The target is a sporadically distributed TIGR04141 family protein from Staphylococcus aureus.

Target sequence: FTLQQNPEEYLMLHKKFIKPINKNFIVKGNGIELADLYNIKNKELFTIKRGINTSLSLYSLEQNIIAINALKYPESYNFEELIEAIPDNSENIFNDIQRSTNFSIVWILPISSIDNMPIKDMVHTSNVINKNFQLTNLGSVLLKNKLVEWSLYLKDQRINPIIYMETPTEDRN

Starting binder sequence: MSLLEEIFAIIRRYREQGEPLSVVMKMPFNPDPDGDVPLDVNVYPKDSPAAQEAEREIERAIEEYAAR

Folding the sequences together gives this model.
């Protein structure tokens, strides 16, 4: 991810899960994942996906919504794994994460993968960029609807929803 | 050809010439179906003349696409 060129500005949140305090609620899997990265300076959360996969993207956007909501209920959820990702377990940085002002989904699209993508998948990607790129042309009504839901929830929480698309320099990832 | 295909074709051409460019496209999401979605494009490395030239080509492609 090109924006990680200043790694000291970023916290790695990948696989740091939010879990219910009361184990009477059975959560399948490892819990709720908030994001992959957090930029401390910009107060920006990042969910990063390699390629546009409809099912994986739907799941991640739903996880974003659930996690932002869970952050409001410290009496119901355990944030120990998130706090462990923070230098010196700083309560100030944790409070800043709870009050994040930006949340981004990043699709990383290696150039080599594009050579093998069907044209419909490319139309998929391009229709997120402006109003002439109708979201209905993503090839998935479900993904479009989830993006709208995600964006409206985030805006209601005073969080700016942002989309990034990146072609990395090499196919290293 | 879609706009994304045009943008990637531009970057690919520079890479085939030996310029290891990357592009990052950023847009605030706007759910209004009739609203404009601003597209912010940055080509890296920023101090590369090739990147600056590719960025201008991409900006022209975006303007032409938006006029359709």

Every structure and binding outcome here is a computed prediction, with no experiment behind it.

## Trial 1: Two loop positions

The P31->V/D34->E variant's affinity is estimated to be close to that of the incumbent, the best design so far, which for now is the starting binder. P31 rests against target V148, whereas valine only grazes V148, S151, L152 and K155. At position 34, a faint contact with target K131 gives way to one with N132. The pose shifts and binder R15 loses target T169, to little net effect. Neither mutation is kept.

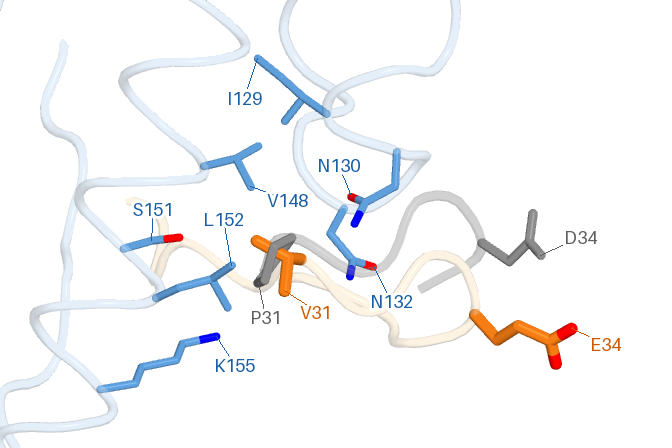
P31->V/D34->E near target V148, S151, K155 and N132, with old side chains in gray, new ones in orange and target residues in blue. These views use one predicted model apiece and draw its polar contacts as dashes; the text counts only contacts that most of the models share.

## Trial 2: The first strand and second helix

Compared with the incumbent, K26->V/M27->E/P28->D/A61->L produces far looser predicted binding. In the incumbent, K26 lies against target I162 and Y164, and M27 contacts I163 through both side chain and backbone. P28 only brushes the target, and A61 has no steady contact.

The variant cannot be placed reliably. Adding negative charge beside hydrophobic target residues is a plausible cause, but no single mutation can be blamed. The set is dropped.

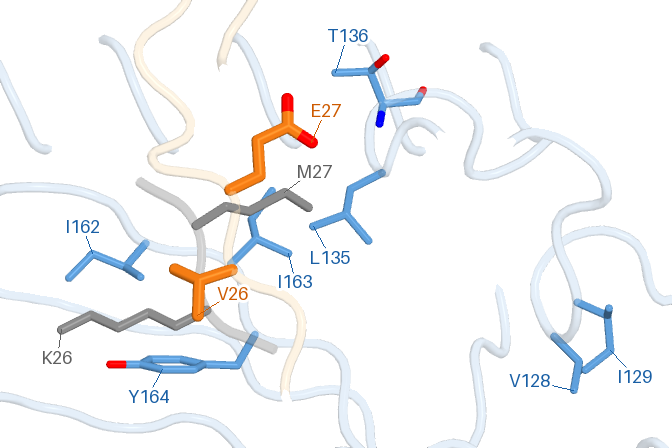
M27->E and K26->V, with target residues including I162, I163 and Y164.

## Trial 3: Position 8

After F8->N, the predicted affinity is lower. F8, on the binder's first helix, sits against target L109, I111, I114 and T167. Asparagine is smaller and polar, so it probably cannot cover this largely hydrophobic patch, and the model finds no dependable pose. F8 stays.

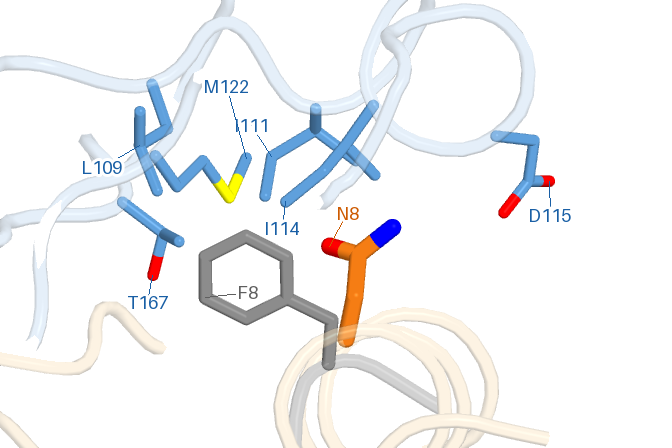
F8->N among target L109, I111, I114 and T167.

## Trial 4: Position 39

As a result of L39->M, predicted affinity is neither noticeably gained nor lost. This loop leucine contacts target I129, while methionine reaches F133 instead. The salt bridge from binder R12 to target D115 also disappears. Trading one hydrophobic contact for another seems to offer little, and the incumbent stands.

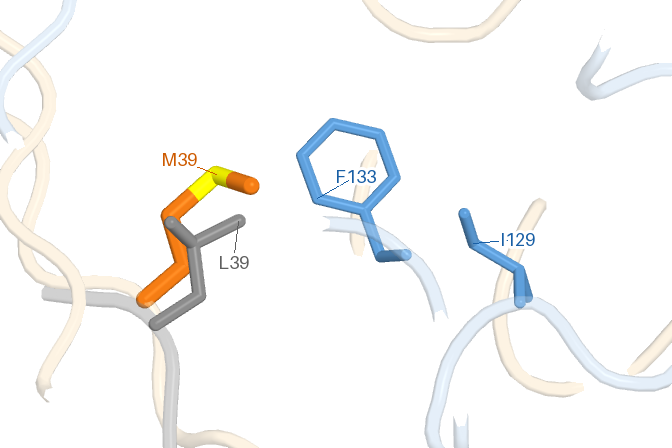
L39->M beside target I129 and F133.

## Trial 5: Position 4

With L4->K, recognition of the target is expected to deteriorate. L4, early in the first helix, leans on target M122. Lysine puts a charge at that nonpolar contact, which may be why the complex no longer has a reliable pose. Leucine is retained.

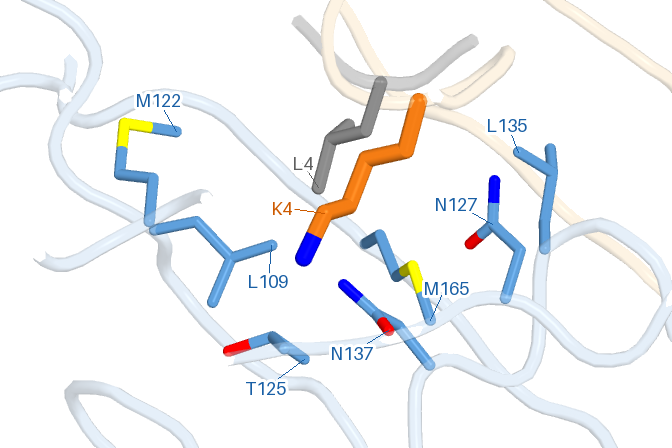
L4->K, with target residues including L109, M122 and M165.

## Trial 6: The first strand and the following loop

The affinity of M25->L/K26->R/N30->D/D36->N is estimated to be far higher than the incumbent's. L25 does what methionine did, pairing its backbone with target M165 and resting against that residue. R26 keeps lysine's contacts with target I162 and Y164 and adds a hydrogen bond to Y164.

In the loop, N30 only skimmed target K155, but the negatively charged D30 forms a salt bridge with it. Position 36 stays peripheral. The new polar interactions plausibly outweigh the loss of binder R15's contact with target T169 and binder S22's with P168, though no mutation is tested alone. All four carry forward into the new incumbent.

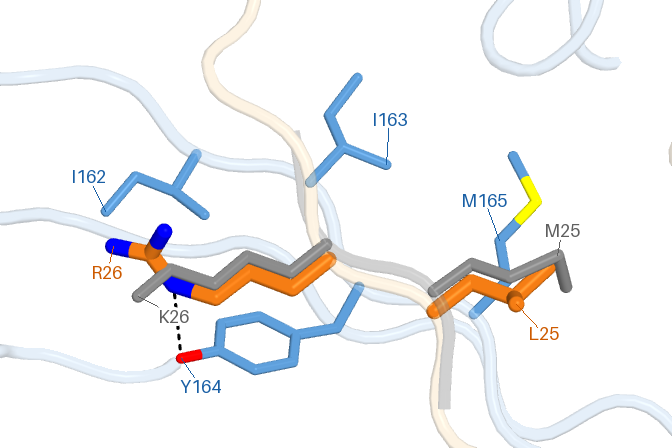
K26->R and M25->L alongside target I162, I163, Y164 and M165.

## Trial 7: Position 33

Relative to the incumbent, P33->T gives roughly equivalent modelled binding. The loop proline touches target I129 and N130, while threonine finds no steady partner. As the pose shifts, binder D32 gains a salt bridge to target K155 and binder L39 meets F133, but binder Y44 leaves target L3. These changes may simply cancel, and the mutation is not kept.

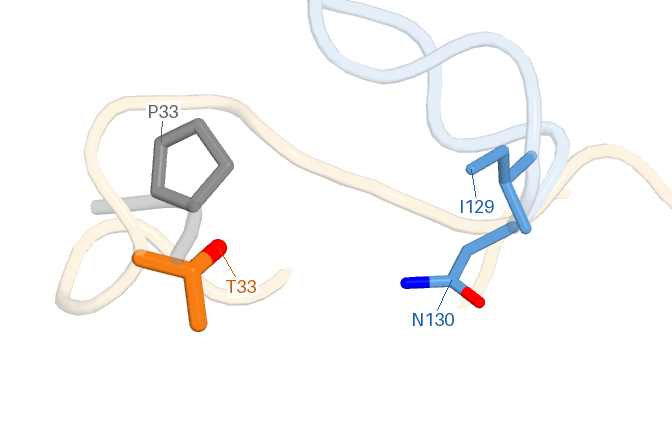
P33->T near target I129 and N130.

## Trial 8: Positions 25, 29, 36 and 38

After L25->R/F29->L/N36->M/P38->A, the computed affinity is much lower. The incumbent's L25 lies against target M165, and its F29 nestles among target F133, L147, V148, S151 and I163. N36 and P38 make little or no contact.

No trustworthy pose emerges for the variant. A charge at 25 and a smaller side chain at 29 could each disrupt hydrophobic packing, but their effects cannot be separated. All four are discarded.

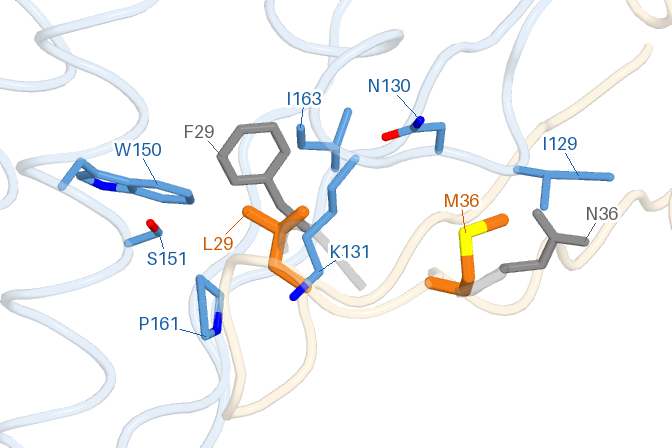
F29->L and N36->M, with target residues including N130, K131, S151 and I163.

## Trial 9: Positions 24 and 35

As a result of V24->T/G35->A, predicted affinity is gained. V24, on the first strand, contacts target T2, Y164 and E166. Threonine has a similar branched shape but carries a hydroxyl, and it stays against Y164 while hydrogen-bonding to E166. G35 brushed target N130, whereas alanine has no steady contact.

Elsewhere, the backbones of binder L3 and L4 gain hydrogen bonds to target D121, and L3 meets F133, while binder V23 loses a hydrogen bond to T167. The threonine is the more obvious explanation, though alanine could help by stiffening the loop. Both join the incumbent.

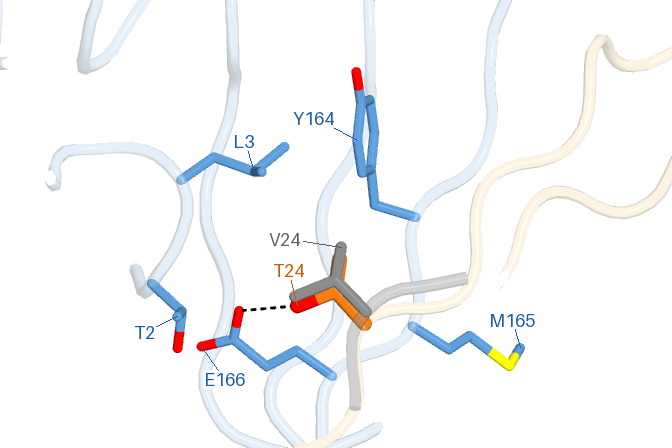
V24->T beside target T2, Y164 and E166.

## Trial 10: Position 65

Should Y65->R be made, recognition of the target is predicted to deteriorate sharply. Y65, on the second helix, lies against target V123 in the incumbent. With arginine, the binder's placement becomes uncertain, suggesting that a flexible, charged side chain is a poor substitute for the ring on this nonpolar surface. Y65 stays.

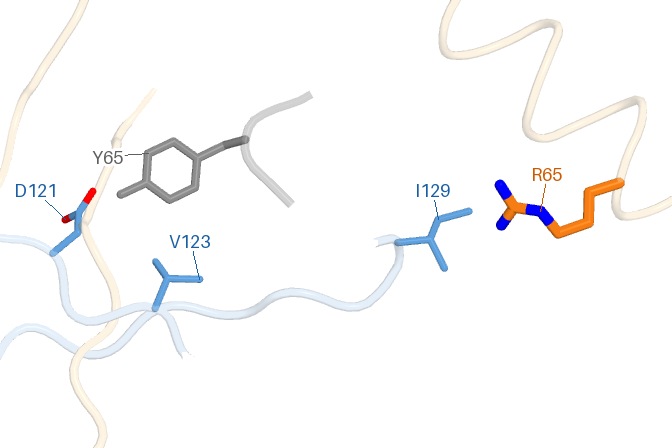
Y65->R laid onto the earlier design's pose, near target D121, V123 and I129.

## Trial 11: Positions 23 and 67

The V23->Y/A67->M variant's affinity is estimated to be far below the incumbent's. Tyrosine preserves valine's backbone pairing and packing with target T167 and even adds a hydrogen bond to it. Position 67 has no steady contact either way.

The pose shifts, however. Binder M27 gains contacts with target I163 and M165, while binder L3 and L4 lose their bonds to D121 and L4 leaves M165. The bulky tyrosine may displace the first helix, but the contacts do not fully explain so large a drop. Neither mutation is kept.

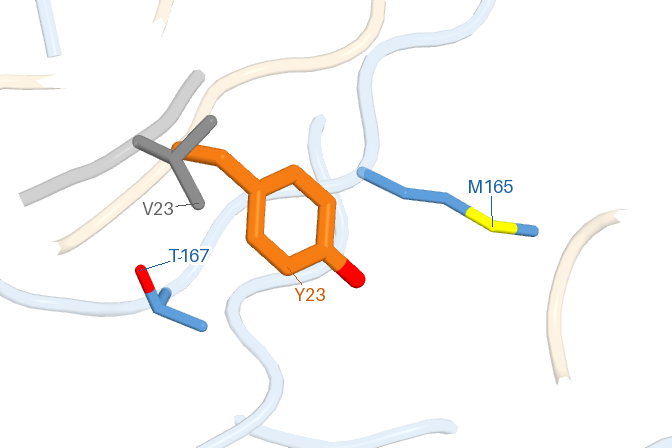
V23->Y next to target M165 and T167.

## Trial 12: Position 27

Compared with the incumbent, M27->Q produces tighter predicted binding. Methionine rests against target F133 and L135. Glutamine keeps the L135 contact and the backbone pairing with target I163, and its amide hydrogen-bonds to the backbone of F133 and L135. It seems to satisfy polar groups that methionine could not. The glutamate tried in trial 2 is similar in shape, but it is charged and lacks the amide's hydrogen bond donor.

The pose adjusts, bringing binder L25 against target L135 and binder F29 against T136, and restoring binder V23's hydrogen bond to T167. Binder L3 and L4 lose their bonds to target D121, and binder R15 loses its bond to the T167 backbone. This variant becomes the incumbent.

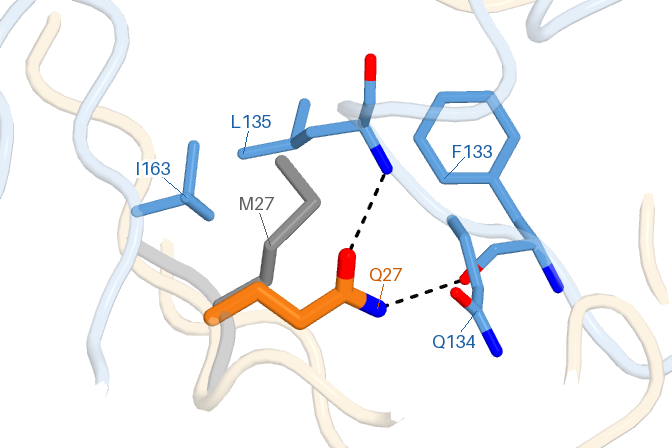
M27->Q with target F133, Q134, L135 and I163.

## Trial 13: Positions 25, 26, 35 and 65

After L25->M/R26->K/A35->G/Y65->R, the modelled affinity is much lower. The first three mutations restore starting residues. M25 contacts target M165 in place of L135, K26 lacks arginine's hydrogen bond to target Y164, and G35 gains a backbone hydrogen bond to target N132.

Y65 lies against target F133 in this incumbent, and arginine finds no steady partner. Hydrogen bonds from binder R15, T24 and D32 to target T167, E166 and Q134, respectively, also vanish. Y65->R was damaging alone in trial 10, so it likely contributes, and the cost of the reversions remains unclear. The set is dropped.

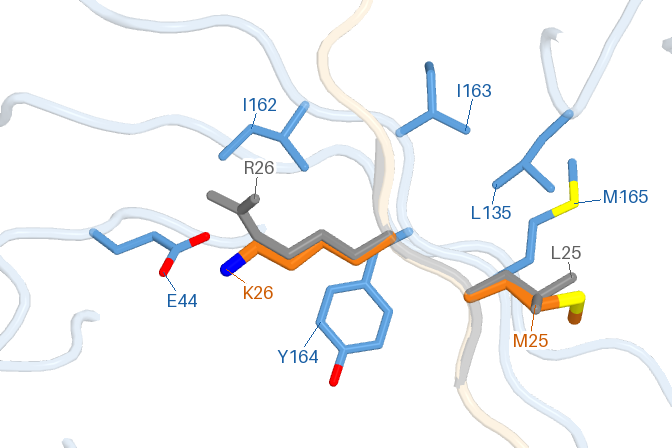
R26->K and L25->M, with target residues including L135, I162, Y164 and M165.

## Trial 14: Position 29

As a result of F29->D, a great deal of predicted affinity is lost. Just past the first strand, F29 fills a site lined by target T136, L147, V148, S151, P161 and I163, while its backbone bonds to P161. Aspartate would leave much of that space empty and bury a charge in it, which probably explains why no convincing pose is found. F29 stays.

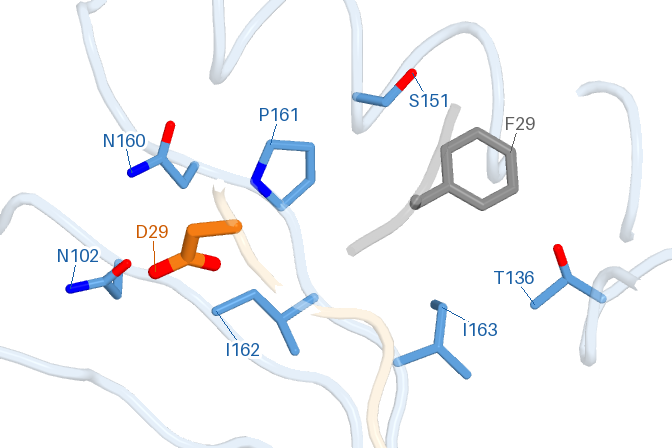
F29->D laid onto the earlier design's pose, with target T136, S151, P161 and I163.

## Trial 15: Positions 23 and 29

With V23->D/F29->Q, recognition of the target is expected to deteriorate severely. The incumbent's V23 sits against target T167 and bonds to it through the backbone, while F29 occupies the site around target L147, V148 and I163.

The variant has no dependable pose. Aspartate is poorly suited to strands, and glutamine lacks a broad hydrophobic face, so either could be responsible. Neither is kept.

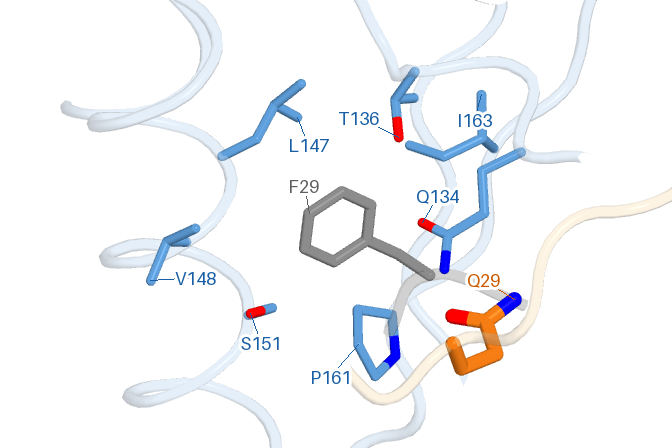
F29->Q laid onto the earlier design's pose, among target L147, V148, S151 and I163.

## The final design

The best design comes from trial 12 and carries V24->T/M25->L/K26->R/M27->Q/N30->D/G35->A/D36->N. It is predicted to bind far better than the starting binder, with a confidently modelled interface.

Final binder sequence: MSLLEEIFAIIRRYREQGEPLSVTLRQPFDPDPDANVPLDVNVYPKDSPAAQEAEREIERAIEEYAAR

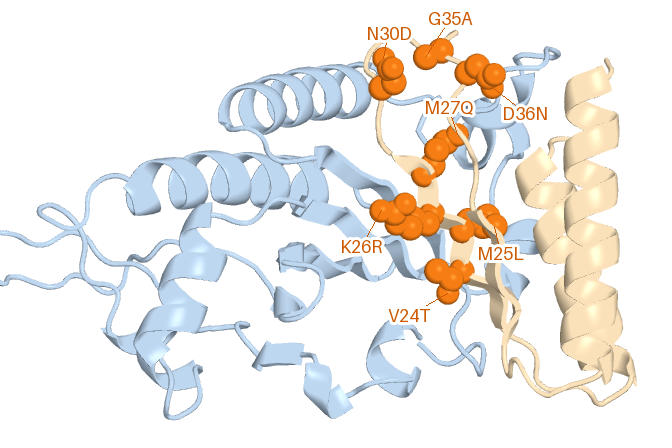
The final complex, with the target in pale blue, the binder in pale orange and side chains that differ from the start as orange spheres.

## What this target wants

The predictions favor a binder strand that pairs with the target's backbone, linking binder positions 23, 25 and 27 to target T167, M165 and I163. Along it, they favor side chains that combine packing with hydrogen bonding: T24 for target E166, R26 for Y164, and Q27 for the backbone of F133 and L135. Only the glutamine's benefit was isolated. Compact, nonpolar V23 and L25 suit the remaining strand positions.

Around the strand, the models favor hydrophobic anchors: binder F8 against target L109, I111 and I114, F29 near L147, V148 and I163, L4 against M165, and Y65 against F133. Binder R12 and R15 add polar links to target D115 and T167. The loop at 31, 33, 34 and 39 appears more forgiving. D30 came with a large predicted gain, but its salt bridge to target K155 is absent from the final model.

The changes to avoid are small polar or charged replacements for the anchors, which lowered predicted binding at 4, 8, 29 and 65. Charge at 23, 25 or 27, bulk at 23, and leucine at 29 also look risky, although each was tried only alongside other mutations.